Engineer: The target is a carrier domain-containing protein from Gammaproteobacteria: MDKSRVIDILKRIIAEDLDLNIGYDQIDDAASFLEDGLALDSISMAEFINLLEGRFQIRILDEDLETATFCSLDSVAALVQARMAERACEVEA

The starting antibody Fv, numbered sequentially along each chain, is: VH: EVKLVESGGGLVKPGGSLKLSCAASGFTKKVRQMSWIRQTPEKRLEWVATISNRGGNKYYPDSVKGRFTISKDNARNTLYLQMSSLRSGDTALYYCTRVYKGYPPTRVWGQGTTVTVSS VL: DVLMTQTPLSLPVSLGDQASISCRSSQSSQFALLFANLEWYLQKPGQSPKLLIYKISNRASGVPDRFSGSGSGTDFTLKISRVEAEDLGVYYCFQLFRRSETFGSGTKLEIK

This is the structural model for those sequences.
Amino acid sequence: MDKSRVIDILKRIIAEDLDLNIGYDQIDDAASFLEDGLALDSISMAEFINLLEGRFQIRILDEDLETATFCSLDSVAALVQARMAERACEVEA
Amino acid sequence: EVKLVESGGGLVKPGGSLKLSCAASGFTKKVRQMSWIRQTPEKRLEWVATISNRGGNKYYPDSVKGRFTISKDNARNTLYLQMSSLRSGDTALYYCTRVYKGYPPTRVWGQGTTVTVSS
Amino acid sequence: DVLMTQTPLSLPVSLGDQASISCRSSQSSQFALLFANLEWYLQKPGQSPKLLIYKISNRASGVPDRFSGSGSGTDFTLKISRVEAEDLGVYYCFQLFRRSETFGSGTKLEIK
């Protein structure tokens, strides 16, 4: 799955599933999840991670949760792609 | 105004099982998550289980994992806690809580139901 | 598992005194700390806990301005500028991150 498709799915989670009152078209690919952007609280962050794990059939470990990653939606999408690639290798083994 | 009422507590022997219920009534906003939190005789507040609103994901601390199961019935607006392999350390007042959408998110507590695990 | 350590466990005061309660989180992840919604609750005898402070320093609706919260990183403080009889009870700090809801050990505020 290419990065633009991952970003599309992540934006839909944010716009439709988290009740943040943010429309799909208001979400920039460079959007931060931190206070300088979307400013997710602890509950919304937990929901977001759970939903993306389900949508992409991956696991996000606590050590994957880094400020550098969550300062942009593009970086989160790259993390998702990396975990999808690892998942695919594990299934074939 | 949302009101949470727990039930199903009682006296049970070690190794026994018990199912708690929590019915919600009154004005209802969108629920973000639901949890069971217990208060020990020493007045410690301990988180016991959480169920997320979406997908029904369930989370437990290690102390109860494998012994307790949280579940919900949305049609009846009811939260459950199935407890098994009960130990004396599980003796507590069990609160049902819900976190509702809002700024700040609002946590509502019931009055609790008492579980006593004794020989 | 995250631990929330409160000090003191018991705080005897006279009415009108200032009171100060400390809470320390064992959560060391810088990312988790940015999203920590540090809260303070008061539980009066025979009642369920009630929210006093959310997001470190914001008073919940109806909470008097004699209550103030502060802190950053892993260390947090609740202060009561002039203790009144209605303030007596057990105070808990609270943090939620991802899959864990953690309460502090509790501080009993009581009259000398």

How does it sit?

Analyst: All structures and outcomes here are computed, not measured. Heavy-chain Lys30, Arg32, Arg54 and Lys101 form salt bridges with the target's Asp17, Asp19 and Asp41. Light-chain Arg98 and Arg99 pair with target Glu53, while light-chain Phe31 and Phe35 cover a hydrophobic patch around target Met45.

Engineer: What happens with heavy-chain K30N and light-chain F31Y/F35Q/R98Y?

Analyst: They are expected to hurt badly. Lys30 and Arg98 lose the charges that paired with target Asp19, Glu53 and Asp62, and both phenylalanines become more polar. No reliable pose emerges, so the cause is uncertain.

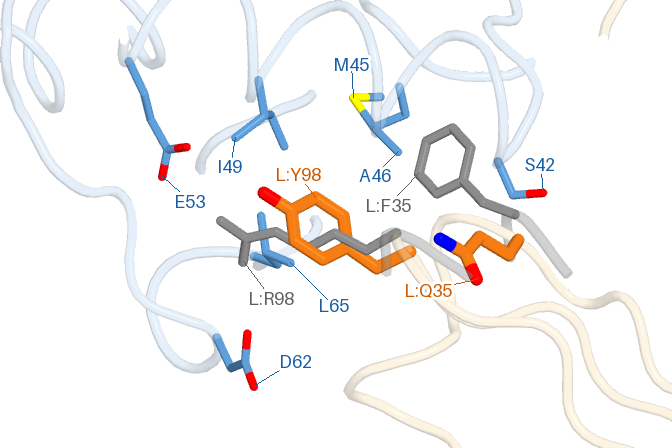
Light-chain R98Y/F35Q near target Met45, Glu53 and Asp62, with old side chains gray, new ones orange and target residues blue. Throughout, dashed lines are the polar contacts of just the one model drawn; only those that persist from model to model count as bonds in the text.

Engineer: And heavy-chain N57Y with light-chain F31L/R99Y?

Analyst: That candidate is a poorer predicted binder. Asn57 only grazed the target, but Phe31 lay against target Met45, Leu65 and Phe70, and Arg99 paired with Glu53. Reduced packing and lost charge may matter, though the new placement is unclear.

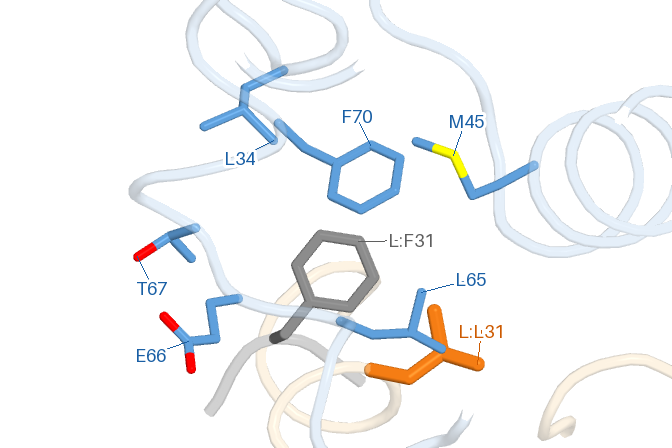
Light-chain F31L beside target Met45, Leu65 and Phe70.

Engineer: How about heavy-chain V99P/K101R with light-chain F35Y?

Analyst: Binding is predicted to diminish sharply. Val99 touched target Ile43, Lys101 paired with Asp19, and Phe35 rested on Leu40 and Met45. Two substitutions look conservative, and proline could reshape the loop, but without a dependable pose none can be blamed.

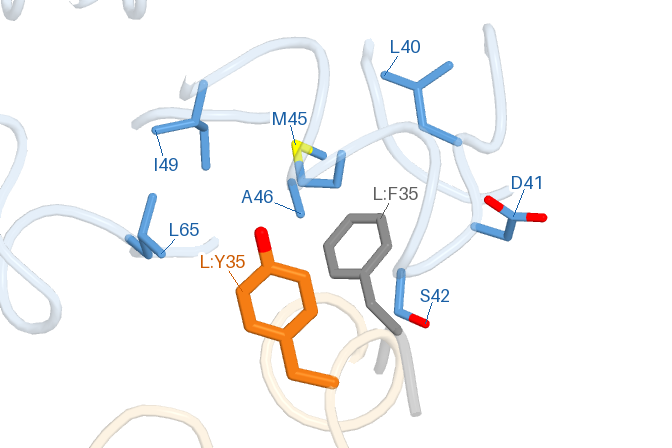
Light-chain F35Y near target Leu40 and Met45.

Engineer: Heavy-chain R54K with light-chain F35W/F97L?

Analyst: This is a much poorer predicted binder, with an unresolved pose. Position 54 keeps the charge that met target Asp17. Position 35 grows and position 97, which touched target Leu65, shrinks, possibly spoiling the hydrophobic fit.

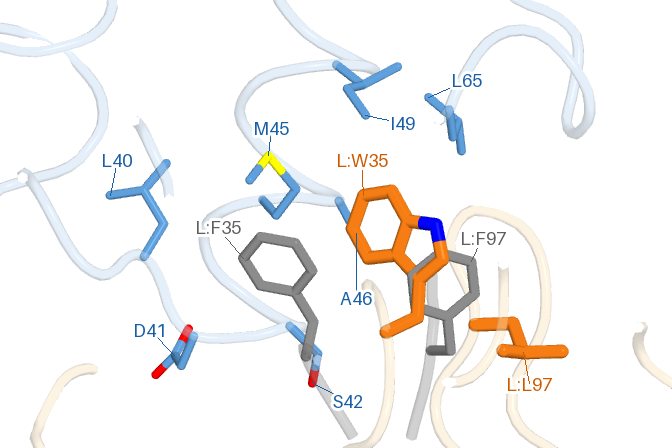
Light-chain F35W/F97L near target Leu40, Met45 and Leu65.

Engineer: What of light-chain F31Y/L34Y/L96S/R99W?

Analyst: They are expected to hurt greatly. Leu96 packed against target Ser42 and Ile43, and serine offers less surface. Tryptophan cannot replace Arg99's salt bridge. Where the tyrosines settle is unknown, since the complex is not modelled with confidence.

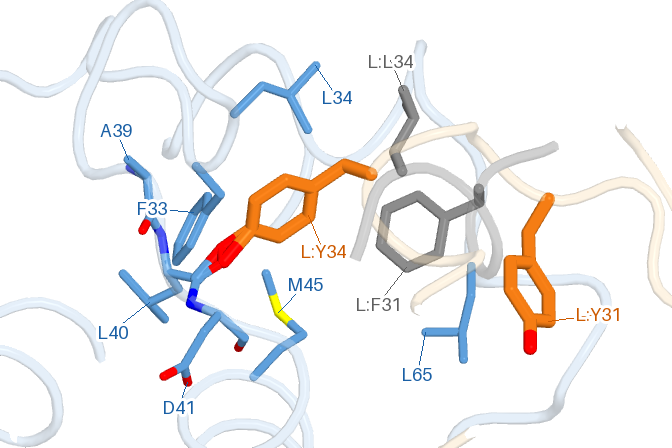
Light-chain F31Y/L34Y near target Leu34, Met45 and Leu65.

Engineer: Take heavy-chain R54G with light-chain F31Y/L96D/R98L.

Analyst: Predicted binding diminishes steeply. Two salt-bridging arginines disappear, and an aspartate replaces the leucine beside target Ile43. That plausibly suits an acidic target badly, although no trustworthy pose confirms it.

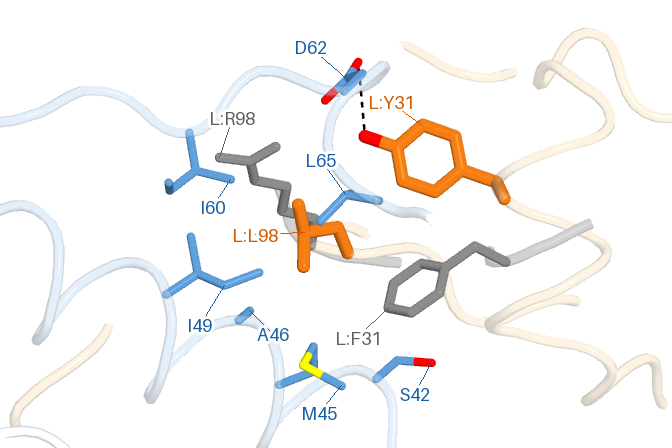
Light-chain R98L/F31Y near target Ile60, Asp62 and Leu65.

Engineer: And heavy-chain R32D/Y59T/V99Y?

Analyst: Those are expected to hurt severely. Arg32 engaged target Asp41, Ile43 and Ser44, and aspartate could repel Asp41. Threonine may not reach target Asn50 as Tyr59 did, and Tyr99 might crowd Ile43. The pose is too uncertain to say.

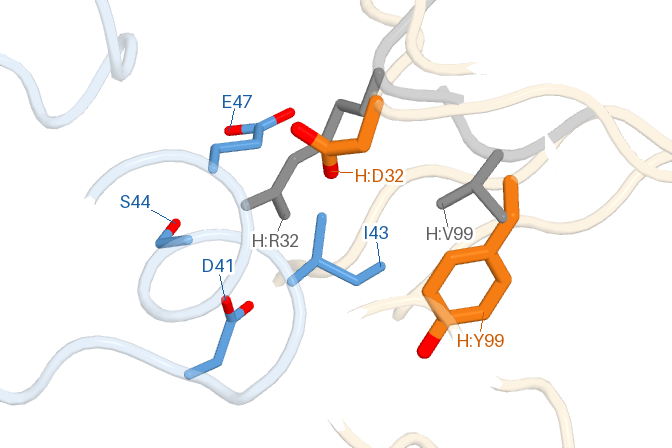
Heavy-chain R32D/V99Y laid onto the earlier design's pose, near target Asp41, Ile43 and Ser44.

Engineer: What does light-chain N37W do alone?

Analyst: Predicted binding is essentially unchanged. Asn37 brushed target Ser42, whereas tryptophan packs against Leu40 and Asp41. The added contact brings no evident gain, so the starting design remains the current lead.

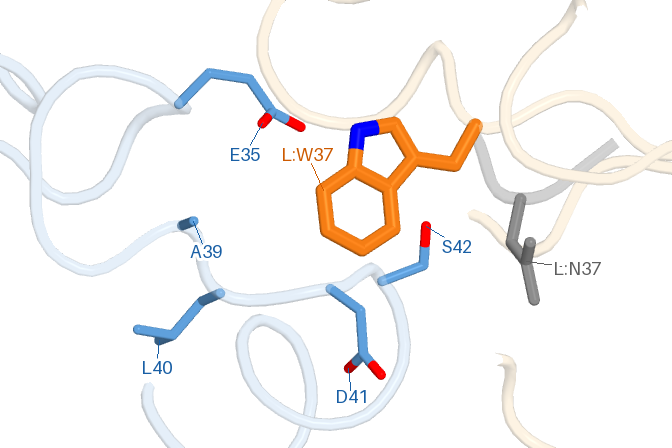
Light-chain N37W beside target Leu40, Asp41 and Ser42.

Engineer: Heavy-chain K30R/R32F with light-chain F35K?

Analyst: The combination is predicted to diminish binding. Position 30 stays positive, but Phe32 cannot pair with target Asp41, and Lys35 puts charge where a ring met target Leu40 and Met45. With no firm pose, these remain suspicions.

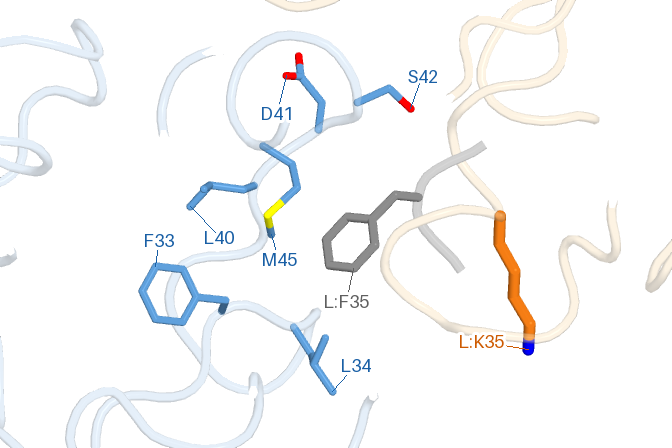
Light-chain F35K laid onto the earlier design's pose, near target Leu34, Leu40 and Met45.

Engineer: How does heavy-chain R54F fare?

Analyst: It is expected neither to help nor to hurt appreciably. Phenylalanine keeps the packing against target Asp17 and Leu51 but loses the Asp17 salt bridge, suggesting that this charge is dispensable here. The substitution is not kept.

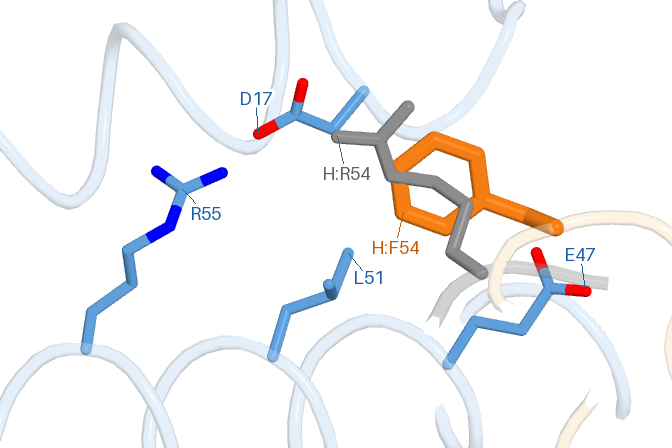
Heavy-chain R54F beside target Asp17 and Leu51.

Engineer: And heavy-chain R54G/N57D/Y59S?

Analyst: That makes a poorer predicted binder, without a convincing pose. Glycine gives up the packing that phenylalanine preserved, Asp57 adds negative charge, and serine may fall short of target Asn50. Any could contribute.

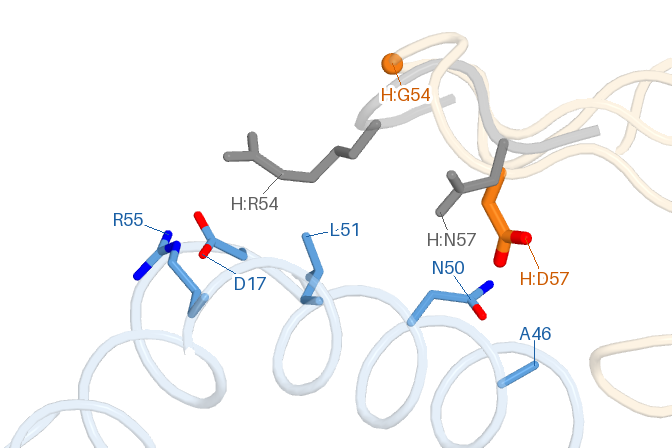
Heavy-chain R54G/N57D laid onto the earlier design's pose, near target Asp17, Asn50 and Leu51.

Engineer: What about heavy-chain N57L with light-chain F31N/F35Q/F97Y?

Analyst: These are predicted to boost binding, and the candidate becomes the current lead. The pose shifts. Leu57 packs against target Glu47 and Leu51. Asn31 trades broad hydrophobic contact for hydrogen bonds to the backbone of target Asp62 and Leu65. Tyr97 moves from Leu65 to hydrogen-bond with Asp62, while Gln35 has no consistent partner.

Heavy-chain Gln33 gains contact with target Ile43 and Tyr59 bonds to Glu47, but heavy-chain Lys30 and Arg32 lose their salt bridges. The new polar bonds may compensate, though no substitution is isolated. F35Q also appeared in a much poorer predicted binder, so context seems to matter.

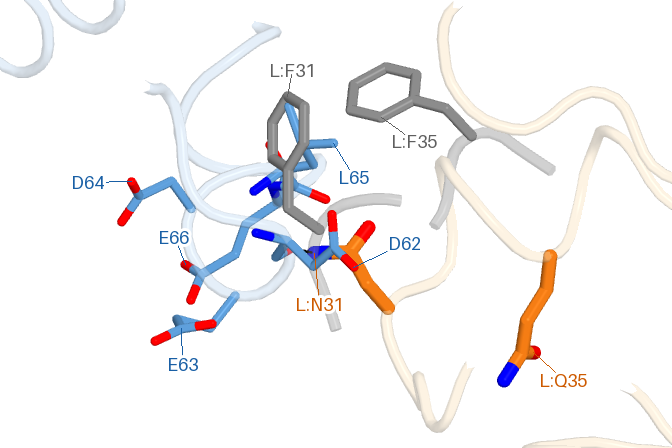
Light-chain F31N/F35Q near target Asp62 and Leu65, with the old binder laid onto the new pose.

Engineer: On that lead, heavy-chain R32K/L57N/Y103F with light-chain K55R?

Analyst: They are expected to hurt, so the lead stays. Lys32 gains a salt bridge to target Asp41 but loses arginine's bond to the Leu18 backbone, and Asn57 swaps packing for a bond to Glu47. Phe103 loses tyrosine's contacts with target Ala39 and Asp41, and Arg55 loses lysine's salt bridge to Glu35. The losses apparently outweigh the gains.

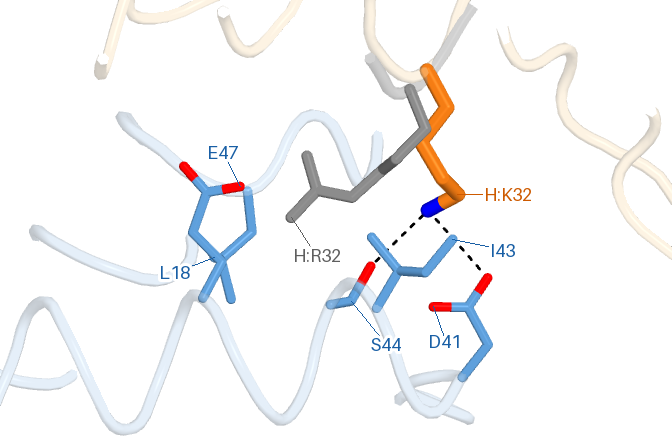
Heavy-chain R32K near target Leu18, Asp41, Ile43 and Ser44.

Engineer: And heavy-chain L57S by itself?

Analyst: It gives a better predicted binder and is carried forward. Serine replaces leucine's packing with a hydrogen bond to target Glu47. Heavy-chain Arg32 regains its salt bridge to target Asp41, although heavy-chain Lys101 loses Asp19. A small hydroxyl may suit this acidic spot. Asn57 also bonded to Glu47, but its companion substitutions prevent a fair comparison.

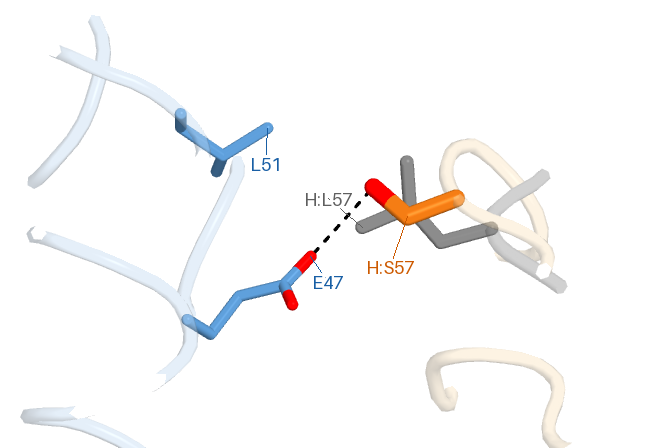
Heavy-chain L57S beside target Glu47 and Leu51.

Engineer: What about heavy-chain R54K/P105L with light-chain L33I?

Analyst: Together they are expected to help, giving a new lead. Ile33 keeps leucine's contacts from target Leu65 to Phe70 and adds Met45. Leu105 packs against target Asp41 and Ile43, as proline did. Lys54 still touches target Asp19 but lacks the salt bridge arginine had made there. Light-chain Gln35 now bonds to the target's Leu40 backbone, while several heavy-chain hydrogen bonds disappear. Fuller hydrophobic packing may explain the gain, but the credit cannot be divided.

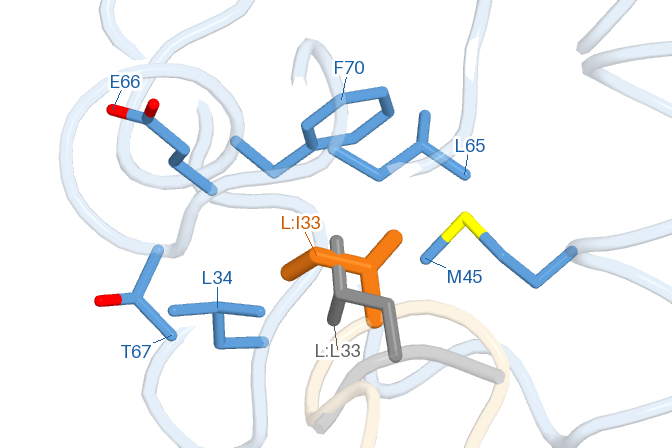
Light-chain L33I against target Met45, Leu65 and Phe70.

Engineer: Which design comes out best overall?

Analyst: That one, a far better predicted binder than the start, with a confidently modelled interface. It carries heavy-chain R54K/N57S/P105L and light-chain F31N/L33I/F35Q/F97Y: VH: EVKLVESGGGLVKPGGSLKLSCAASGFTKKVRQMSWIRQTPEKRLEWVATISNKGGSKYYPDSVKGRFTISKDNARNTLYLQMSSLRSGDTALYYCTRVYKGYPLTRVWGQGTTVTVSS VL: DVLMTQTPLSLPVSLGDQASISCRSSQSSQNAILQANLEWYLQKPGQSPKLLIYKISNRASGVPDRFSGSGSGTDFTLKISRVEAEDLGVYYCFQLYRRSETFGSGTKLEIK

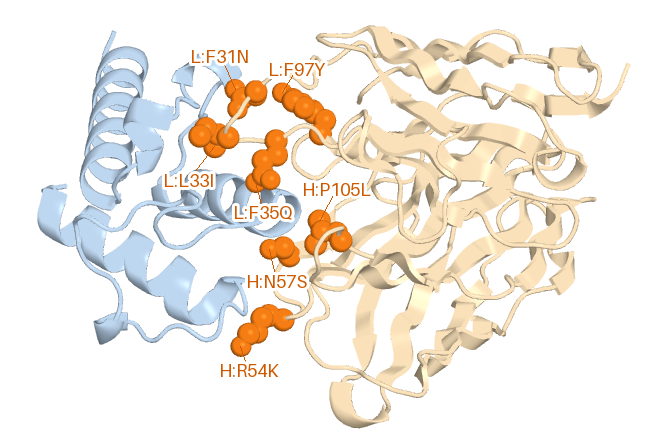
The whole final complex, with the target pale blue, the binder pale orange and side chains that differ from the start as orange spheres.

Engineer: So what does this target want from a binder?

Analyst: The predictions favor nonpolar cover for two areas: target Ile43, through heavy-chain Val99 and Leu105 and light-chain Leu96, and the Met45, Leu65 and Phe70 patch, through light-chain Ile33. They favor positive charge at heavy-chain Arg32 for target Asp41, light-chain Arg98 for Glu53 and Asp62, and light-chain Arg99 for Glu47. Neutral hydrogen bonders complete the fit: heavy-chain Ser57 and Tyr59 at target Glu47, and light-chain Asn31 and Tyr97 around Asp62.

They disfavor adding acidic side chains or removing those three arginines, though that evidence comes only from combined substitutions. Extra bulk at light-chain position 37 brings no predicted benefit, and not every salt bridge needs preserving.